Designing a minibinder against YedF

The starting design is an 88-residue minibinder modelled against the sulfurtransferase-like selenium metabolism protein YedF, from an unclassified Campylobacter. The target sequence may represent just one domain of the protein.

Target: MKIDYSITLLGEPCPYPAIVANEAINKLKSGEVLEIISDCPQSINGIVPDMKKLGHSCEVVQNGSVLGFYITKS

Starting design: SNLVSPKELVLAALRKFKEDIENGEFDEAPDEIVALKRALRRLKKAKDSKESRELLRLHEELAEAVKNGDKEGIIFYLDKMIKVAEKV

Backbone model:
């Protein structure tokens, strides 16, 4: 998977990762991939529904306490 | 290399906070106070100005209003902070 933009937000409390994801995805072109790295567990409940509402695909990969969100701009 | 500016993130955080409060959603308020302070410190580091310093002062007032459950005070300081942030 080619990642066009990556933002690492380890140590950032929720809802900050979702705020960043919503702002960042608007900057991407259709088909580009944004990676968001978060260790706030509630980021799933912010990012995934927000991306679905906007029509973007969002794949979540978990490695221990770290969550990777791979968002493809629709 | 800066996909989202510190100013854009501060404004987004303030507007989300205000929307949450207006909708009666208070559960995230303590976390939003912490997240907002981190964003404000980054904004000040990127652009140290009268406005960015005032935002950190206003954040203290906002935090006190949240601590006191003062919904009207929370909205007042969020509105004031949005106006100041737009000038940064």
């Amino acid at each position: 998977m080619k990642i066009d933009y990556s933002i690492t937000l380890l140590g950032e409390p929720c809802p900050y990762p979702a705020i960043v994801a919503n702002e960042a995805i608007n900057k991407l072109k259709s088909g580009e991939v944004l990676e968001i790295i978060s260790d706030c567990p509630q980021s799933i409940n912010g990012i995934v529904p927000d991306m679905k509402k906007l029509g973007h695909s969002c794949e979540v990969v978990q490695n221990g306490s770290v969550l990777g969100f791979y968002i493809t701009k629709s | 290399s800066n996909l989202v500016s510190p100013k854009e993130l501060v404004l987004a955080a303030l507007r989300k906070f205000k929307e949450d409060i207006e909708n009666g959603e208070f559960d995230e308020a303590p976390d939003e106070i912490v997240a907002l302070k981190r964003a404000l410190r980054r904004l000040k580091k990127a652009k140290d100005s009268k406005e960015s310093r005032e935002l950190l002062r206003l954040h203290e007032e906002l935090a006190e209003a949240v601590k006191n459950g003062d919904k009207e005070g929370i909205i007042f300081y969020l509105d004031k902070m949005i106006k100041v942030a737009e000038k940064v």

The binder lies along a target helix and the loop leading into it. In the binder's N-terminal loop, L3 rests against target Y5, A24 and K27 and makes a backbone hydrogen bond to K27, while V4 meets target E23 and A24. From the binder's first helix, E8 forms a salt bridge with target K27, and L9, A12 and K16 together cover target P15, I19, V20 and E23. From its second helix, E32, V34 and A35 touch target P15, P13 and Y16 respectively, and R38 and R42 both pair with target E12.

Every structure and change in binding described here is computed, not measured. Each swap is in the binder, and each mutant is built from and compared with the running best, initially the starting design.

1. What does R42H, in the binder's second helix, do to predicted binding? Result: The calculation sees little difference, and the starting design remains the running best. The arginine forms a salt bridge with target E12 and a hydrogen bond to target Y16, whereas histidine keeps only a hydrogen bond to E12. Binder R38 also pairs with that glutamate, so a second positive charge may be dispensable.

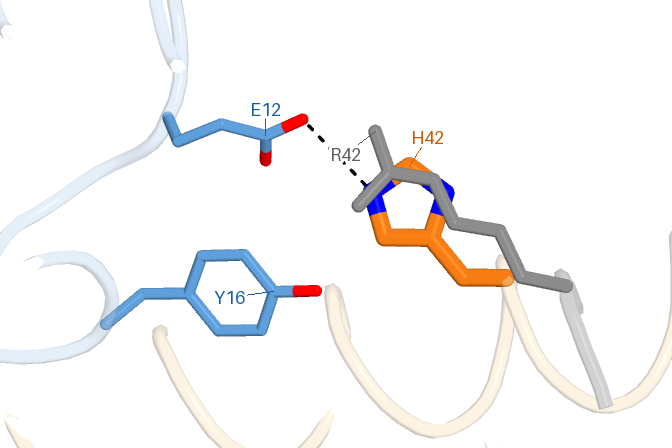
R42H near target E12 and Y16, with the old side chain in gray, the new one in orange and target residues in blue. Dashes in these pictures mark polar contacts in a single prediction; the text goes by what most predictions agree on, which may be fewer bonds.

2. How does A39I, also in the second helix, fare? Result: It is expected neither to help nor to hurt, and is not kept. The alanine only grazes target Y16, and the larger isoleucine packs against the ring. However, binder A35 loses its own contact with that tyrosine, so the swap seems to trade one hydrophobic contact for another.

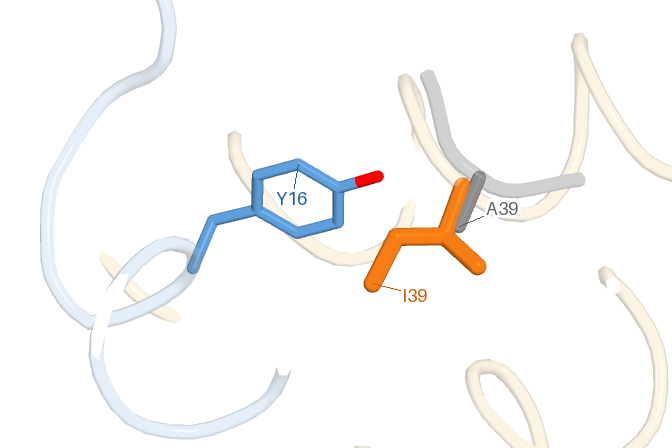
A39I beside target Y16.

3. What follows from L3G, in the N-terminal loop? Result: The calculation strongly disfavors it, and leucine stays. L3 lies against target Y5 on a strand and target A24 and K27 on the helix, with a backbone hydrogen bond to K27. The model cannot place the glycine mutant reliably, so its contacts are unknown. Glycine removes the hydrophobic side chain and makes the backbone more flexible, which suggests that leucine anchors this end of the binder.

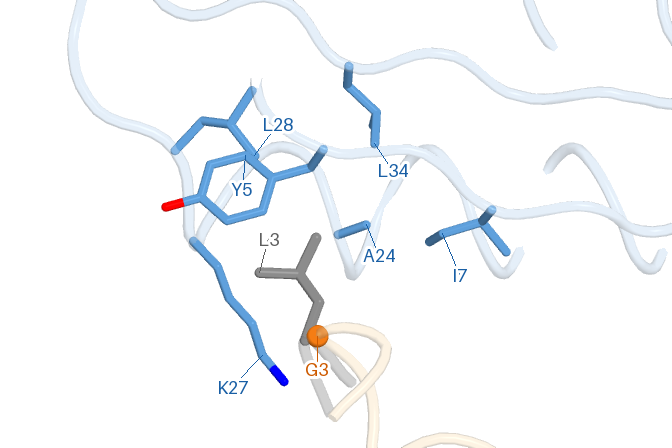
L3G with target Y5, I7, A24, K27, L28 and L34.

4. Does L9V, in the first helix, change the prediction? Result: This mutant is more likely to bind, by the model, and becomes the running best. Leucine touches target V20 and E23, while valine keeps V20 and meets target Y16 in place of E23. Binder A13 also comes to rest on target I19. The shorter side chain may let the helix settle against the hydrophobic part of the target surface.

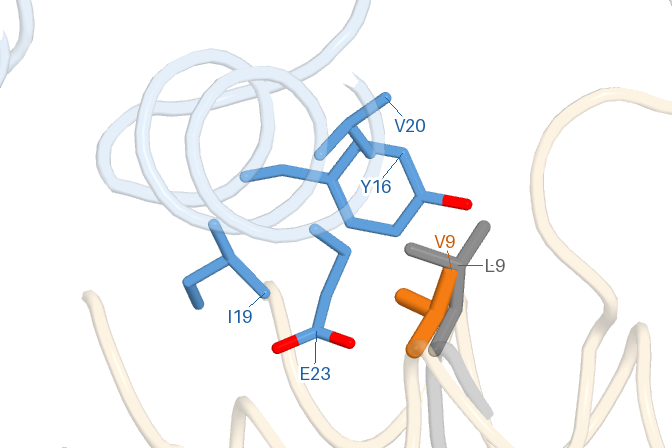
L9V among target Y16, I19, V20 and E23.

5. What is the effect of K16Y, further along the first helix? Result: It is expected to hurt, so the L9V design stands. Tyrosine covers the same target residues as lysine, P15 and I19, and elsewhere binder R38 loses a hydrogen bond to the backbone of target G11. In this setting the ring finds no new partner, and fitting it in may disturb the contact with the target loop.

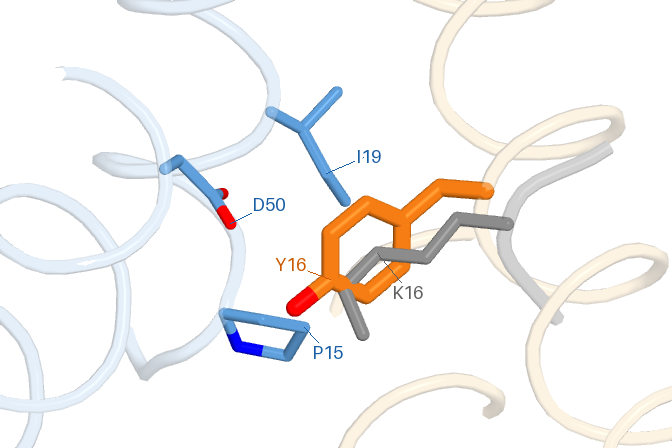
K16Y with target P15, I19 and D50.

6. How does the model judge A12G, in the first helix? Result: The swap is favored, and it joins L9V in the running best. Alanine packs against target E23, whereas glycine makes only glancing contact with target I19 and E23. The contacts alone do not explain the gain. Glycine usually destabilizes a helix, but here removing a methyl group may ease a tight fit between binder and target.

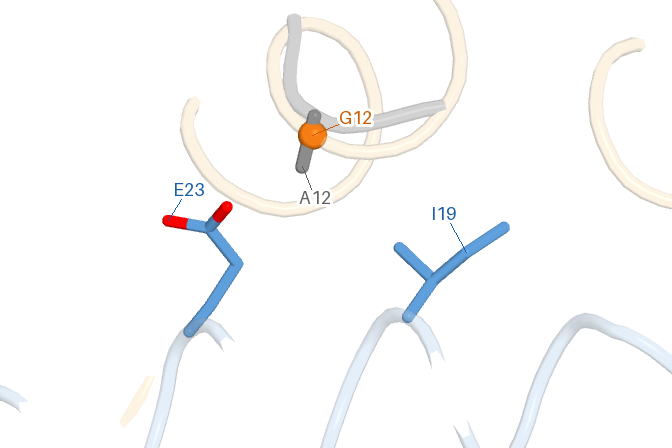
A12G opposite target I19 and E23.

7. What happens with V4M/E8D, which alters the N-terminal loop and first helix together? Result: The pair is expected to hurt badly and is dropped. Methionine retains valine's contacts with target E23 and A24 and extends to V20 and K27, and aspartate preserves the salt bridge to target K27. Binder L3 gains target L28, while binder V9 loses target V20. Broader contact evidently need not mean a better fit. The long methionine may crowd the interface, or the short aspartate may pull it out of position, but their effects cannot be separated.

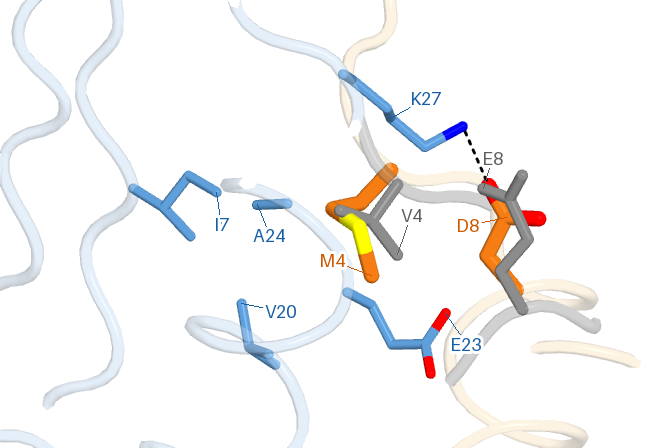
V4M/E8D with target I7, V20, E23, A24 and K27.

8. What does the calculation make of R38E, in the second helix? Result: The mutant is far less likely to bind, by the model, and arginine is retained. R38 forms a salt bridge with target E12 and lies against target P13 and Y16. Glutamate gives up these contacts and puts a negative charge close to E12. Turning attraction into repulsion, along with the lost packing, is the likely cause.

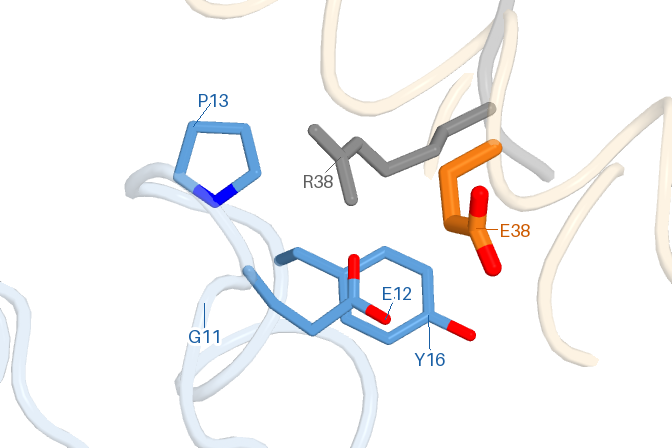
R38E near target G11, E12, P13 and Y16.

9. Where does K16Y/E32D, with one swap in each of the first two helices, lead? Result: The calculation favors the pair, and both swaps enter the running best. Binder Y16 keeps lysine's contacts with target P15 and I19 and adds target A18. D32 only brushes target P15, where the longer glutamate packs against it, and binder E19 gains a salt bridge with target K53. K16Y alone is disfavored in mutant 5, but the present design differs from that one by both A12G and E32D. Either could give the ring room to settle, so no single swap can take the credit.

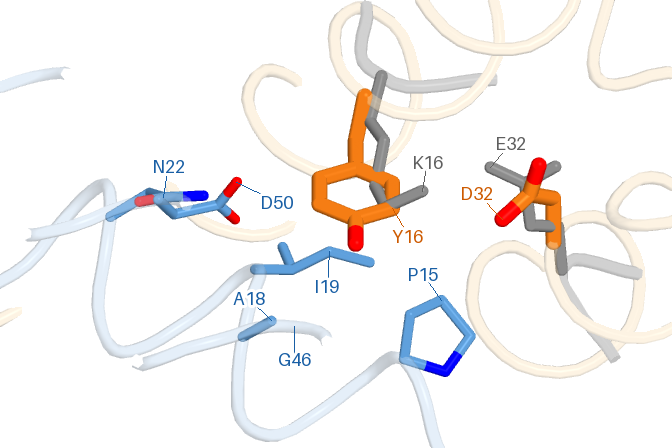
K16Y/E32D with target P15, A18, I19, N22, G46 and D50.

10. How does V4Y/R42Y, in the N-terminal loop and second helix, compare? Result: It is strongly disfavored by the calculation and is set aside. In the running best, V4 sits against target E23 and A24, and R42 bonds to target E12 and Y16. No dependable pose emerges for the mutant. Since position 42 accepts histidine, crowding by a large ring at position 4 is a reasonable suspicion, though either tyrosine could be responsible.

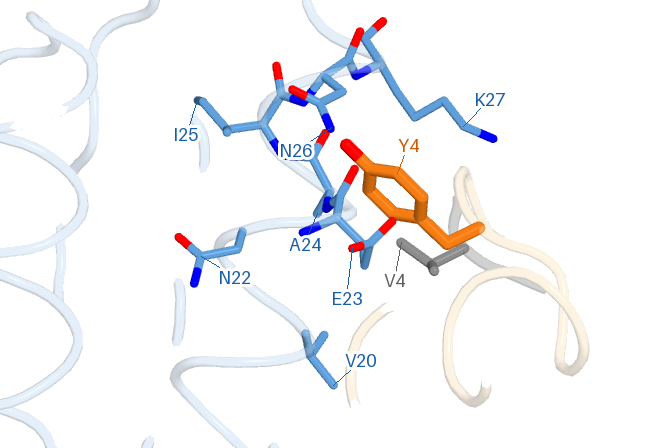
V4Y, overlaid on the earlier design's pose, with target residues V20 and N22 through K27.

11. What comes of D31I, in the second helix? Result: The model expects it to hurt, and D31 stays. Both aspartate and isoleucine barely reach target C14 and P15, and in the mutant binder A35 loses contact with target Y16. The hydrophobic side chain thus finds little to bury itself against, and it may shift the helix slightly.

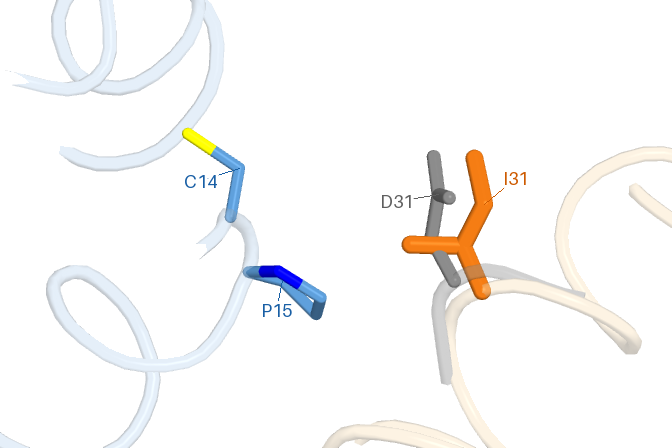
D31I near target C14 and P15.

12. What is predicted for Y16I, in the binder's first helix? Result: Binding becomes less likely, by the model, so tyrosine remains. Its ring spans target P15, A18 and I19, while isoleucine reaches only I19. Hydrophobic character alone appears insufficient here, and the breadth and reach of the side chain probably matter.

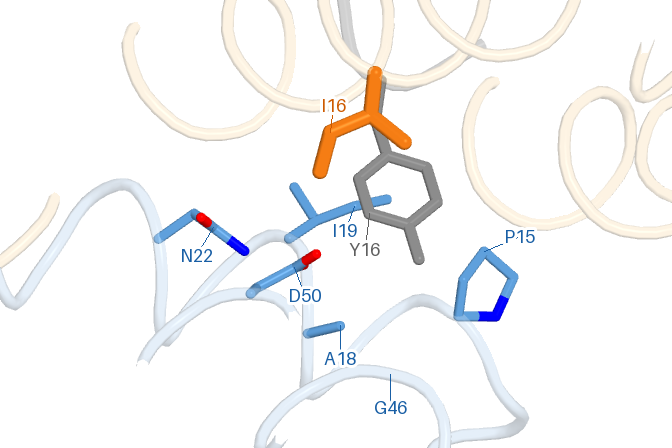
Binder Y16I with target P15, A18, I19, N22, G46 and D50.

13. How is V9T, in the first helix, received? Result: The prediction is essentially unchanged, and the running best keeps valine. Threonine holds the contact with target Y16 but loses target V20, while binder L3 picks up target I7. The two side chains have nearly the same branched shape, so size and shape may count for more here than being entirely nonpolar.

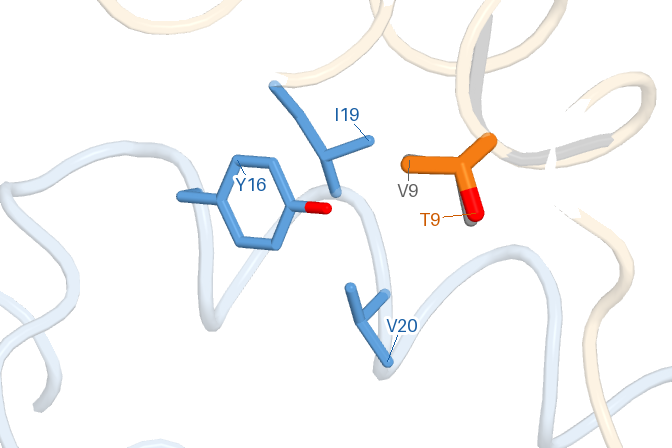
V9T with target Y16, I19 and V20.

14. What does A13L do in the first helix? Result: It is expected to hurt a great deal and is not carried forward. Alanine rests on target I19, and leucine touches P15 as well. However, binder V9 loses target V20, binder Y16 loses target A18, and the salt bridge from binder E19 to target K53 breaks. Binder E8 also ends up near the like-charged target E23. Changes so widespread suggest that leucine wedges the helix out of its seat.

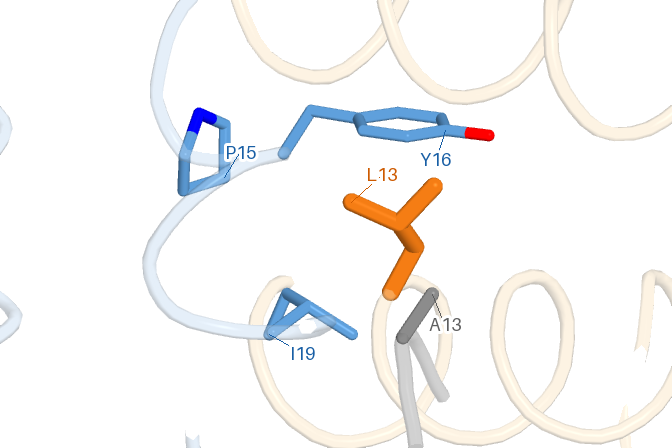
A13L facing target P15, Y16 and I19.

15. What about V4K/E8D, in the N-terminal loop and first helix? Result: The calculation weighs heavily against it, and the running best is unchanged. V4 packs against target E23 and A24, and E8 pairs with target K27, but the mutant's placement is too uncertain to say what replaces these contacts. All three mutants that enlarge position 4 are strongly disfavored, which hints at limited room. Each carries a second swap, however, and two share E8D, so the cause remains open.

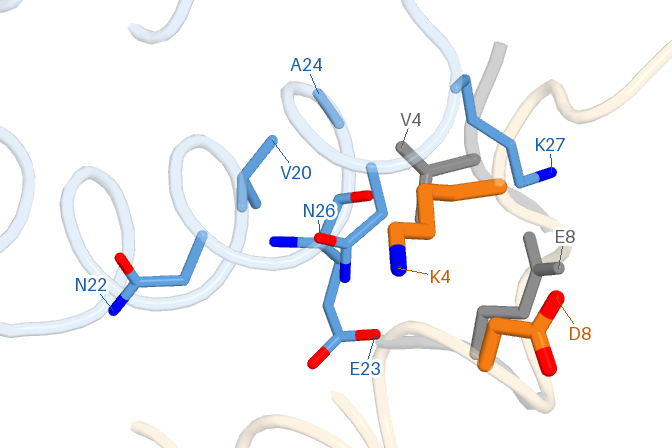
V4K/E8D, overlaid on the earlier design's pose, with target V20, N22, E23, A24, N26 and K27.

16. How does R42Q, in the second helix, turn out? Result: The model rates it about level with the running best, which keeps arginine. Glutamine gives up the salt bridge to target E12 and the hydrogen bond to target Y16, and only skims the tyrosine. Binder R38 now packs against target E12 and leaves target P13. As with R42H, losing this charge costs little in the prediction, probably because R38 still attends to the glutamate.

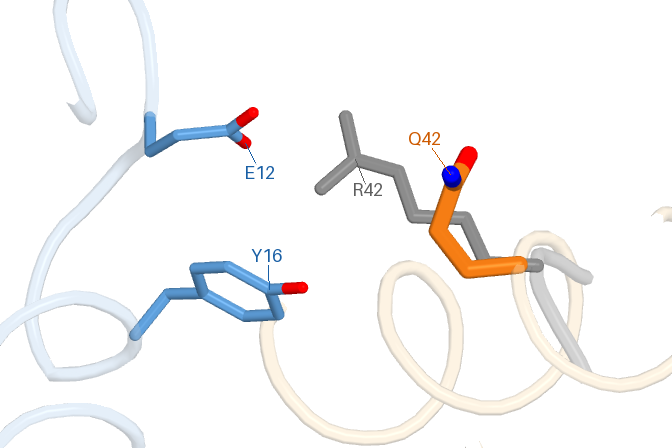
R42Q near target E12 and Y16.

17. What does V9L/Y16H, both in the binder's first helix, bring? Result: The pair is disfavored by the calculation, and neither swap is kept. Leucine holds target V20 but loses valine's contact with target Y16. Histidine holds target P15 and I19 but misses A18. Binder R38 and R42 gain packing against target E12 and Y16 respectively, which does not make up the difference. Both swaps could contribute, since leucine at position 9 trails valine in mutant 4, and the contact with target A18 is also lost in mutant 12.

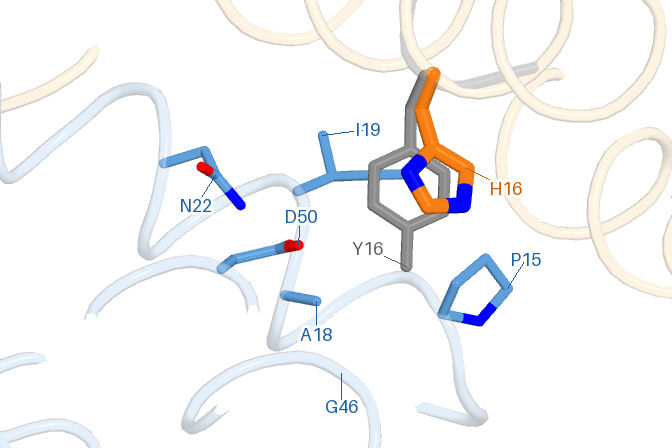
Binder Y16H with target P15, A18, I19, N22, G46 and D50.

The best design overall is mutant 9, which carries L9V/A12G/K16Y/E32D. It is far more likely to bind than the starting design, by the model, and its interface is predicted with confidence.

Final design: SNLVSPKEVVLGALRYFKEDIENGEFDEAPDDIVALKRALRRLKKAKDSKESRELLRLHEELAEAVKNGDKEGIIFYLDKMIKVAEKV

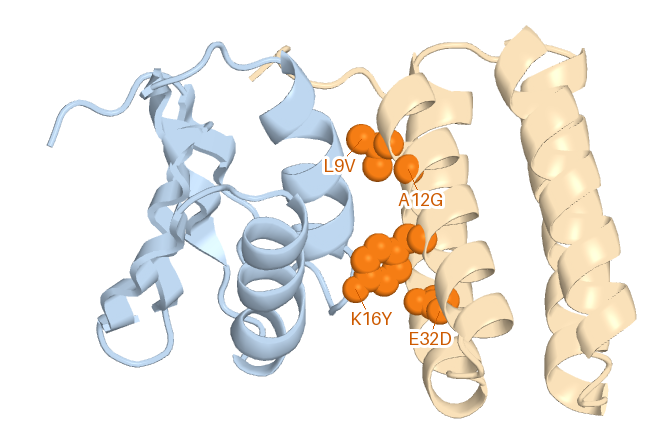
The whole final complex, with the target in pale blue, the binder in pale orange and the side chains that differ from the start as orange spheres.

For this target, the predictions favor a binder held at both ends of a closely fitting helix. At one end, the hydrophobic binder L3 lies against target Y5, A24 and K27, supported by a compact valine at position 4 and a glutamate at position 8 that pairs with K27. At the other, binder R38 supplies a positive charge for target E12 and packs against target P13 and Y16, with binder A35 close by. Binder position 42 is more forgiving and accepts histidine or glutamine.

Between these ends, the predictions favor small side chains facing the target helix: valine or threonine at binder position 9, glycine at 12 and alanine at 13. With G12 and D32 present, tyrosine at binder position 16 is preferred to isoleucine and spreads across target P15, A18 and I19, while binder E19 pairs with target K53. The calculation argues against glycine at position 3, bulk at 13, isoleucine at 31 and negative charge at 38. Larger residues at position 4 and aspartate at 8 also call for caution, although they are tested only in combination.